The target is a Pseudomonas tyrosine-type recombinase/integrase: MLPRIRLADRRNHAALPWQQLPSFMAALKASTDLSSIAVELTVLCALRTSEVISGSWGEIDLKDEIWTIPASRMKAGRQHRVPLSKAALETLRRLKAESNGELLFPGRTAGRPLSNMAMLQKIRGMDEISLKNDGPGWRNEAGEAITMHGFRSSFRDWAAETTHFANIVSEMALAHKISNATEAAYRRGDLLEKRKQLMEAWACFALSGCKST

The starting design is a 75-residue minibinder: MDDDDDDLFDDLDEEAIEEFIKIAYAWMKYYSDGGDPYYFRQADDSFEDYMDKYGIDDEDFELLFNKAERKVRNQ

This is the structural model for those sequences.
């Protein structure tokens, strides 16, 4: 029988300061590999890595511009409808043109998606390149190397500090459970449309450092 | 909040922690050197098996990996 295993109190992930996001995305998009595209979609959709890497084309509705992630793949155990920004749609269309299977992100092992290591490896490689070139790396304010999960904090901080969207809109975009009954009263179709506006603003901000070609 | 990295390992026994660090060491060593694909595949499979065995989700995995990485780099 395995011993009882406890994780300590969960800690905040090392998050990229949101002000650095445009520079990060510009550096990321210099690469066109699957891991770089997976990082981009994770950031643009404010999702967890497992929610992205296990995605399938059956979940994507390019006409209605929605990614529907089933409850079984969500940490909160509830279906999550992700409104897709124009940039996310453009990236998904390019990815589909190269796809030959049902997985968005096939891994090295046949029939399996990318591992969590693929995205973490990508952002660690970017950190190493920055440091080797006498740059600051991709780090939080405490000097810690950022994590993929930390981009969700970057999104939340950006939304709170730079937009007028109500916090519940951002919390729903992050697929957080709503524990306040008063706030639950706002969970109607209007929030989906507001979430679409929020995610479009996020994509525009995140990609503001990228040059159009 | 002294040595918060060790708190993340409090829910795992010493054998589980040593197992994770060995996988992380092998992964970082062979990745940095331009990596033999065979060792990457084995390390990725080992991480997946570890996560399933101990019920580690993707966000907890990143915290564990950062902690293991600091321990490996400080050796």
């Amino acid at each position: 029988m395995l011993p009882r295993i406890r994780l300590a109190d969960r800690r905040n992930h090392a998050a990229l300061p949101w002000q650095q996001l445009p520079s990060f995305m510009a550096a990321l998009k210099a690469s066109t590999d699957l891991s770089s595209i997976a990082v981009e979609l994770t950031v643009l959709c404010a999702l967890r890595t497992s929610e992205v890497i296990s995605g399938s084309w059956g979940e994507i509705d390019l006409k209605d511009e929605i990614w529907t992630i089933p409850a079984s793949r969500m940490k909160a155990g509830r279906q999550h409808r992700v409104p897709l920004s124009k940039a996310a749609l453009e990236t998904l269309r390019r990815l589909k043109a190269e796809s030959n299977g049902e997985l968005l992100f096939p891994g090295r092992t046949a029939g399996r998606p990318l591992s969590n290591m693929a995205m973490l490896q990508k952002i660690r490689g970017m950190d190493e390149i920055s440091l080797k070139n006498d740059g600051p790396g991709w780090r939080n304010e405490a000097g810690e190397a950022i994590t993929m999960h930390g981009f969700r904090s970057s999104f939340r901080d950006w939304a709170a500090e730079t937009t007028h969207f109500a916090n519940i809109v951002s919390e729903m975009a992050l697929a957080h459970k709503i524990s306040n009954a008063t706030e639950a009263a706002y969970r109607r179709g209007d929030l989906l449309e507001k979430r679409k506006q929020l995610m479009e603003a996020w994509a525009c901000f995140a990609l503001s450092g990228c040059k159009s070609t | 909040m002294d040595d918060d990295d060790d708190d993340l390992f409090d829910d795992l026994d010493e054998e589980a922690i040593e197992e994770f660090i060995k996988i992380a060491y092998a992964w970082m060593k062979y990745y940095s050197d331009g990596g033999d694909p065979y060792y990457f595949r084995q390390a990725d499979d080992s991480f997946e098996d570890y996560m399933d065995k101990y019920g580690i989700d993707d966000e907890d995995f990143e915290l564990l990996f950062n902690k293991a990485e600091r321990k490996v780099r400080n050796q």

The site on the target combines basic residues, including Arg48, Lys75, Arg112 and Arg124, with a hydrophobic patch at Met117 and Leu120. The binder meets it mainly through helix 4, with additional contacts from its other three helices. All structures and binding effects here are computed, not measured. Each variant mutates the parent sequence, meaning the best binder so far.

## Variant 1

Relative to the parent sequence, Asp4Gln leaves the predicted association about the same. The pose shifts, but neither side chain at this loop position contacts the target consistently. The mutation is not kept.

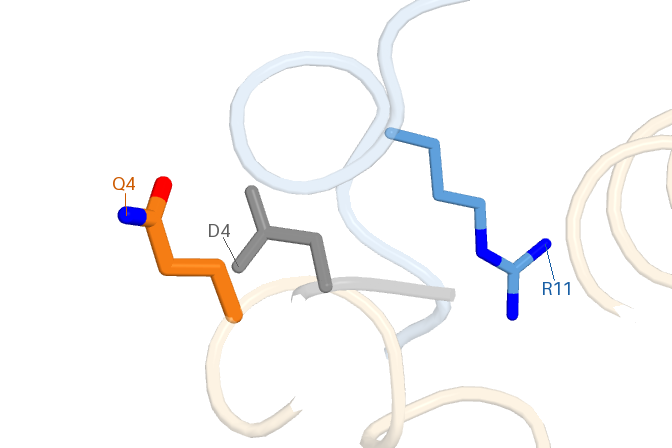
Asp4Gln is shown with the old side chain gray, the new one orange and target Arg11 blue. Each close-up shows one of several predicted models, with close polar atoms joined by dashes; only those that persist from model to model count as bonds in the text.

## Variant 2

According to the prediction, Arg41His, Asp57Asn, Asn66Pro and Glu69Gln make the binder far worse at holding the target, and they are dropped. No reliable pose emerges. Plausible causes are a proline disrupting helix 4 and the removal of acids that pair with target Lys75 and Arg124.

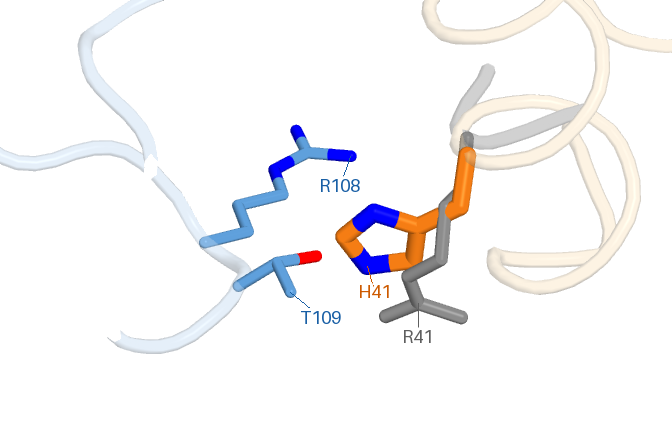
Arg41His is shown with target Arg108 and Thr109.

## Variant 3

Glu48Asp brings a predicted gain in complex formation and is carried forward. From helix 3, glutamate only grazes the target, whereas aspartate rests against target Ser115 and hydrogen-bonds to Asn116, including its backbone. The shorter side chain apparently places its carboxylate better for this loop.

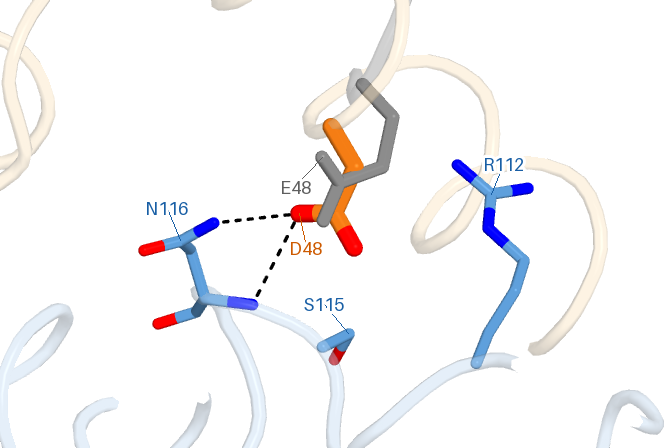
Glu48Asp is shown with target Arg112, Ser115 and Asn116.

## Variant 4

The computed verdict on Glu69His is destabilizing for binding, so Glu69 stays. Its salt bridge from helix 4 to target Arg124 gives way to a hydrogen bond and packing, suggesting that a largely neutral histidine cannot replace the charge.

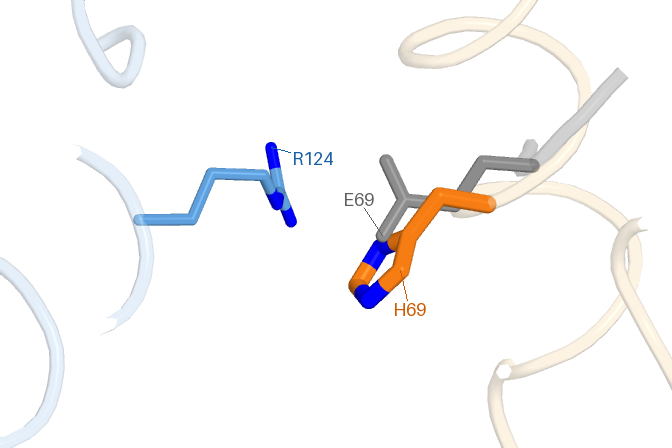
Glu69His is shown with target Arg124.

## Variant 5

Tyr38Asp with Arg41Ala looks like an improvement in predicted binding, and both helix 3 mutations are kept. Ala41 still touches target Arg108 without setting a positive charge beside it. Residue 38 has no stable contact before or after. Reduced repulsion is a likely explanation, though neither mutation is tested alone.

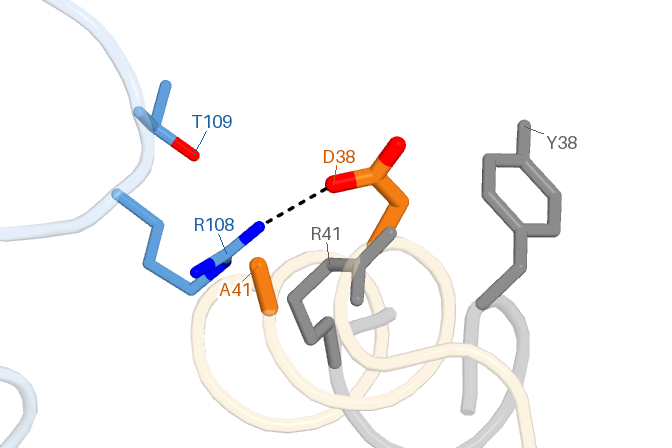
Arg41Ala and Tyr38Asp are shown with target Arg108 and Thr109.

## Variant 6

Relative to the parent sequence, Asp4Arg, Asp7Leu, Tyr31Arg and Asp44His strengthen the modelled association, and all are retained. In a shifted pose, Arg31 on helix 2 forms a salt bridge with target Glu128, replacing a hydrogen bond. His44 keeps the contacts with target Ser115 and Met117, adding Ala118 and a hydrogen bond to Gln121. Binder residue 4 stays unengaged, and residue 7 leaves target Ile5. Credit belongs to the group.

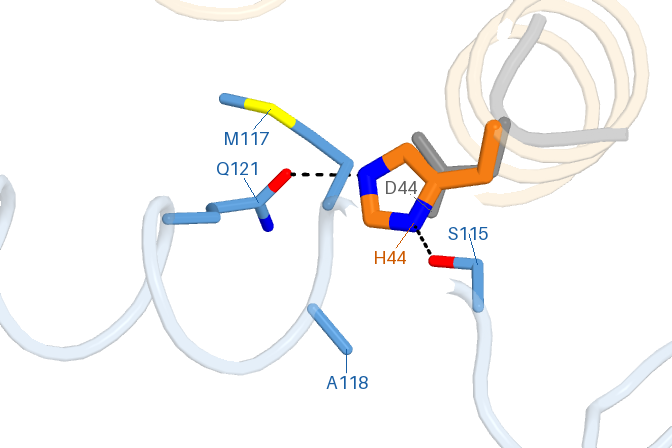
Asp44His is shown with target Ser115, Met117, Ala118 and Gln121.

## Variant 7

Asp10Asn is predicted to leave the binder about as good at holding the target and is not adopted. A salt bridge from helix 1 to target Arg4 disappears, so that pairing seems to contribute little.

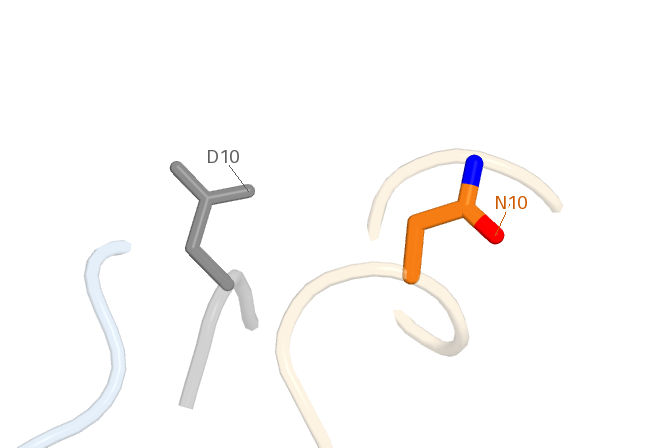
Asp10Asn is shown with the old binder overlaid on the new pose and no target residue near enough to draw.

## Variant 8

Asp2Asn, Phe9Trp, Leu12Phe and Leu63Lys bring a large predicted loss in complex formation and are discarded. Trp9 loses phenylalanine's contacts with target Arg4 and Ile5, and Lys63 loses leucine's with target Arg10 and His13. Binder Glu59 also lets go of target His13 and Arg48. Binder positions 2 and 12 are unengaged either way, making lost packing the likelier cause.

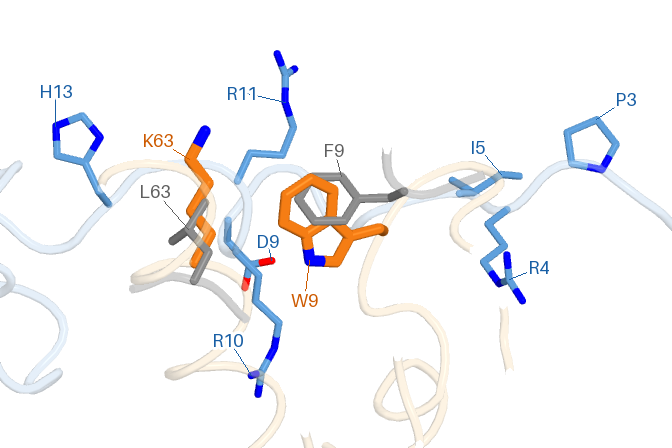
Leu63Lys and Phe9Trp are shown with target residues including Arg4, Ile5, Arg10 and His13.

## Variant 9

Asp57Leu with Glu59Thr is computed to be strongly destabilizing for binding, and the parent sequence stands. Both original acids pair with target Lys75, and Glu59 also with target Arg48. Thr59 preserves contacts with target His13 and His149, which points to the missing salt bridges as the problem.

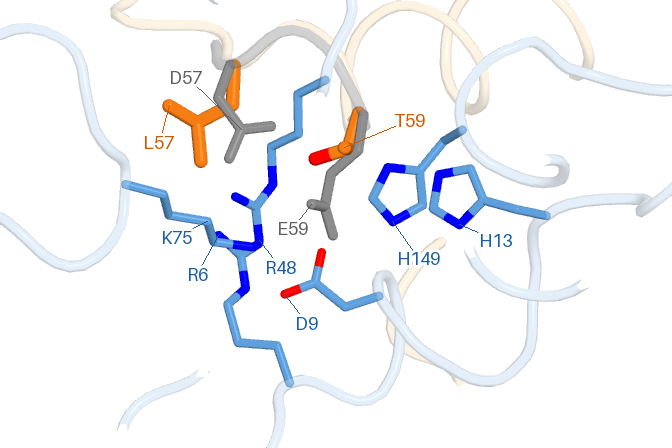
Glu59Thr and Asp57Leu are shown with target residues including His13, Arg48, Lys75 and His149.

## Variant 10

Asp5Tyr with Glu62Ser looks like a long step backward in the prediction and is dropped. The binder can no longer be placed reliably. In the parent sequence, Asp5 touches target Arg10, while Glu62 hydrogen-bonds to the backbone of target Met148 and His149. Serine is probably too short to do the same, although either mutation could contribute.

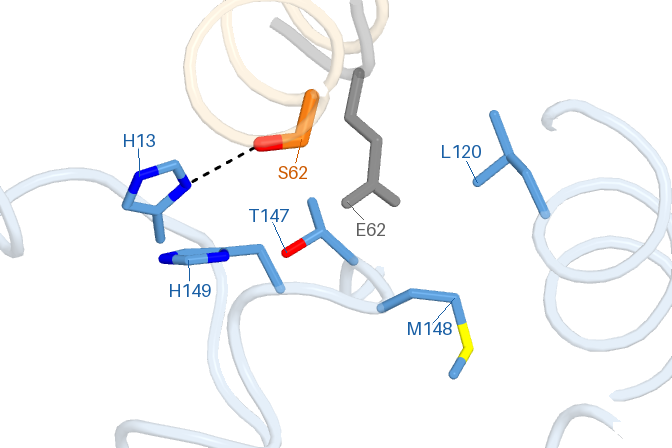
Glu62Ser is shown with target residues including Thr147, Met148 and His149.

## Variant 11

Relative to the parent sequence, Phe40Ile strengthens the predicted association and is kept. Both side chains merely brush target Gln121 from helix 3. Nearby, a hydrogen bond to target Ser115 passes from binder His44 to Asp48, but the contacts do not clearly explain the gain.

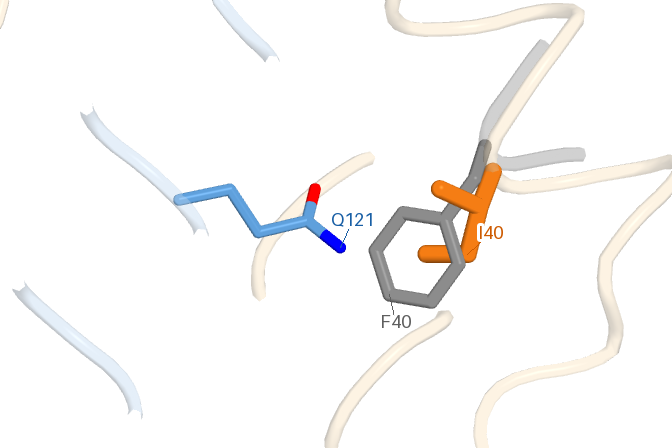
Phe40Ile is shown with target Gln121.

## Variant 12

According to the prediction, Met1Ser and Phe65Tyr make the binder worse at holding the target, so neither is kept. Binder residue 1 has no lasting contact in either form. Tyr65 stays against target Met117 and Leu120 but loses Arg124, and its added hydroxyl may suit this nonpolar patch poorly.

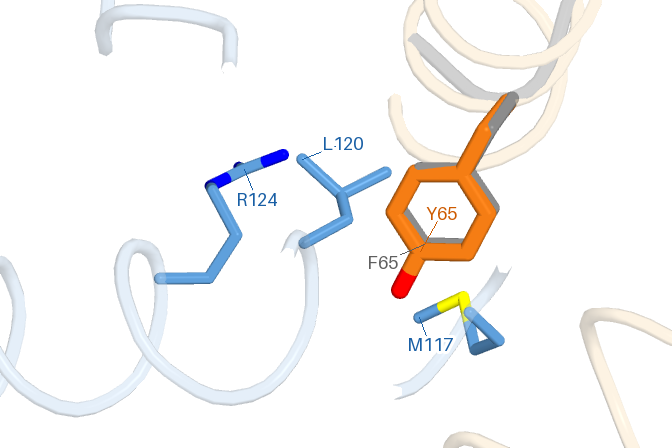
Phe65Tyr is shown with target Met117, Leu120 and Arg124.

## Variant 13

Asn66Leu makes little difference to predicted complex formation and is not adopted. The pose shifts, and a hydrogen bond to target Arg124 gives way to glancing contacts. That bond appears dispensable, so any harm from the earlier proline more likely involves the helix backbone.

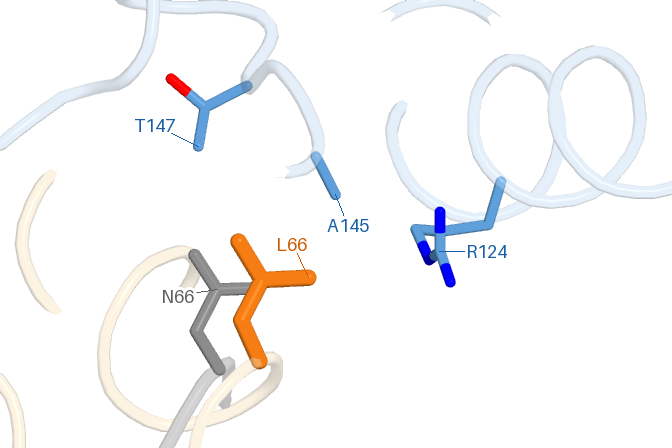
Asn66Leu is shown with target Arg124, Ala145 and Thr147.

## Variant 14

The computed verdict on Arg31His, Asp49Gln, Phe61Met and Glu62Asn is strongly destabilizing, and the set is dropped. Binder positions 31 and 49 lose salt bridges to target Glu128 and Arg112, and Met61 scarcely reaches target Met117. Asn62 loses the hydrogen bonds to the backbone of target Met148 and His149, again suggesting, without isolating it, a need for glutamate.

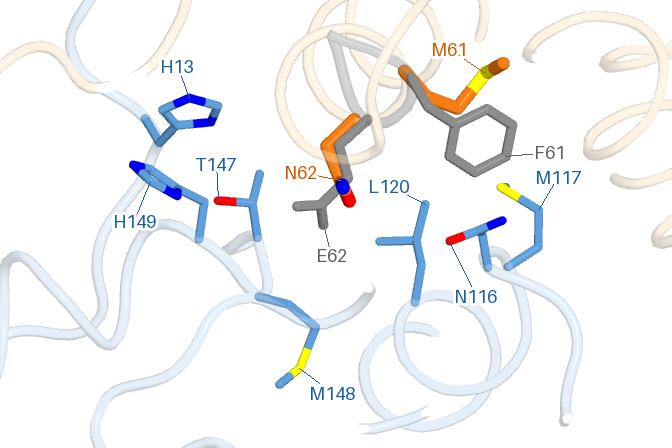
Glu62Asn and Phe61Met are shown with target residues including Met117, Thr147, Met148 and His149.

## Variant 15

Asp45Leu with Phe47Tyr looks like a major setback for predicted binding and is discarded. In the parent sequence, Asp45 engages target Thr109 and Arg112, and Phe47 lies against target Met117. With no dependable new pose, the lost charge and added hydroxyl are both only suspects.

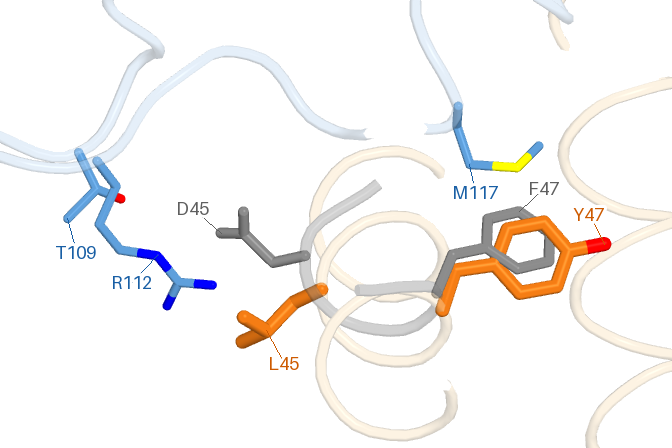
Phe47Tyr and Asp45Leu are shown with target Thr109, Arg112 and Met117.

## Variant 16

Relative to the parent sequence, Leu8Val, Ile17Val, Asp45Asn and Asp48Asn greatly weaken the modelled association and are not kept. Asn45 loses the salt bridge to target Arg112. Asn48 still bonds to the backbone of target Asn116 but loses the other hydrogen bonds to Ser115 and Asn116. Neutralizing helix 3 is the likely cause, though the valines, at positions away from the target, could affect folding.

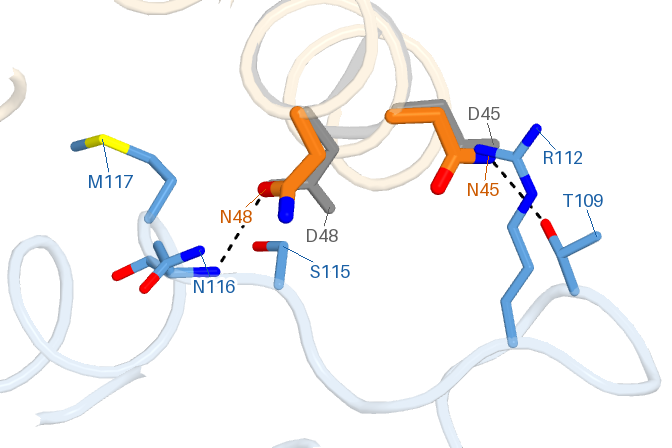
Asp48Asn and Asp45Asn are shown with target residues including Thr109, Arg112, Ser115 and Asn116.

## Variant 17

Arg4Ala, Trp27Ser, Arg31Asn and Lys67Tyr are predicted to make the binder worse at holding the target and are dropped. Ser27 lacks tryptophan's packing against target Met117 and Gln121, and Asn31 trades the salt bridge with target Glu128 for a hydrogen bond to Gln121. Binder positions 4 and 67 have little contact to lose, so helix 2 probably accounts for the decline.

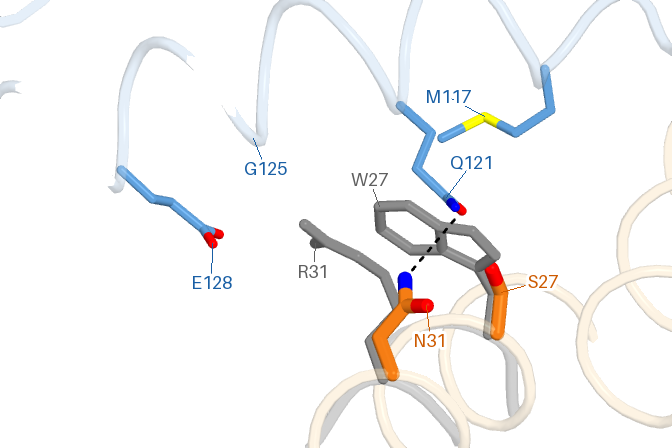
Arg31Asn and Trp27Ser are shown with target Met117, Gln121, Gly125 and Glu128.

## The resulting design

The overall best is variant 11, which has a confidently modelled interface and is predicted to bind far better than the start. It carries Asp4Arg, Asp7Leu, Tyr31Arg, Tyr38Asp, Phe40Ile, Arg41Ala, Asp44His and Glu48Asp.

Its sequence is: MDDRDDLLFDDLDEEAIEEFIKIAYAWMKYRSDGGDPDYIAQAHDSFDDYMDKYGIDDEDFELLFNKAERKVRNQ

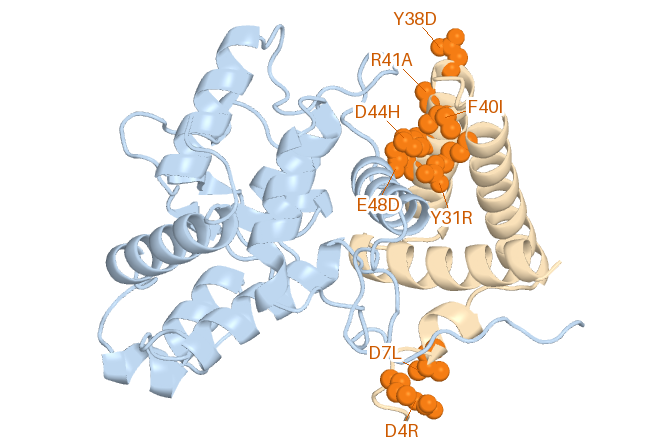
The final complex shows the target in pale blue and the binder in pale orange, with mutated side chains as orange spheres.

The predictions favor acids facing the target's basic residues: binder Asp45 at target Arg112, Asp57 and Glu59 around target Lys75 and Arg48, and Glu69 at target Arg124. They also favor carboxylates of suitable reach at the target's backbone, with Asp48 at target Asn116 and Glu62 at target Met148 and His149. Binder Asp58 makes similar bonds to target Thr49 and Ser50 but is untested. Among these positions, only 48 and 69 are supported by single mutations.

Around target Met117, the predictions favor the aromatic binder residues Trp27, Phe47, Phe61 and Phe65, with His44 alongside. The preferred binder also has Leu63 against target His13, Arg31 opposite target Glu128, and Ile40, whose benefit is unexplained. Binder positions 4, 10 and 66 appear more tolerant. The computed results, mostly from combined mutations, argue against neutralizing the central acids, shortening Glu62, shrinking Trp27, adding hydroxyls to Phe47 or Phe65, placing positive charge beside target Arg108, or putting proline within helix 4.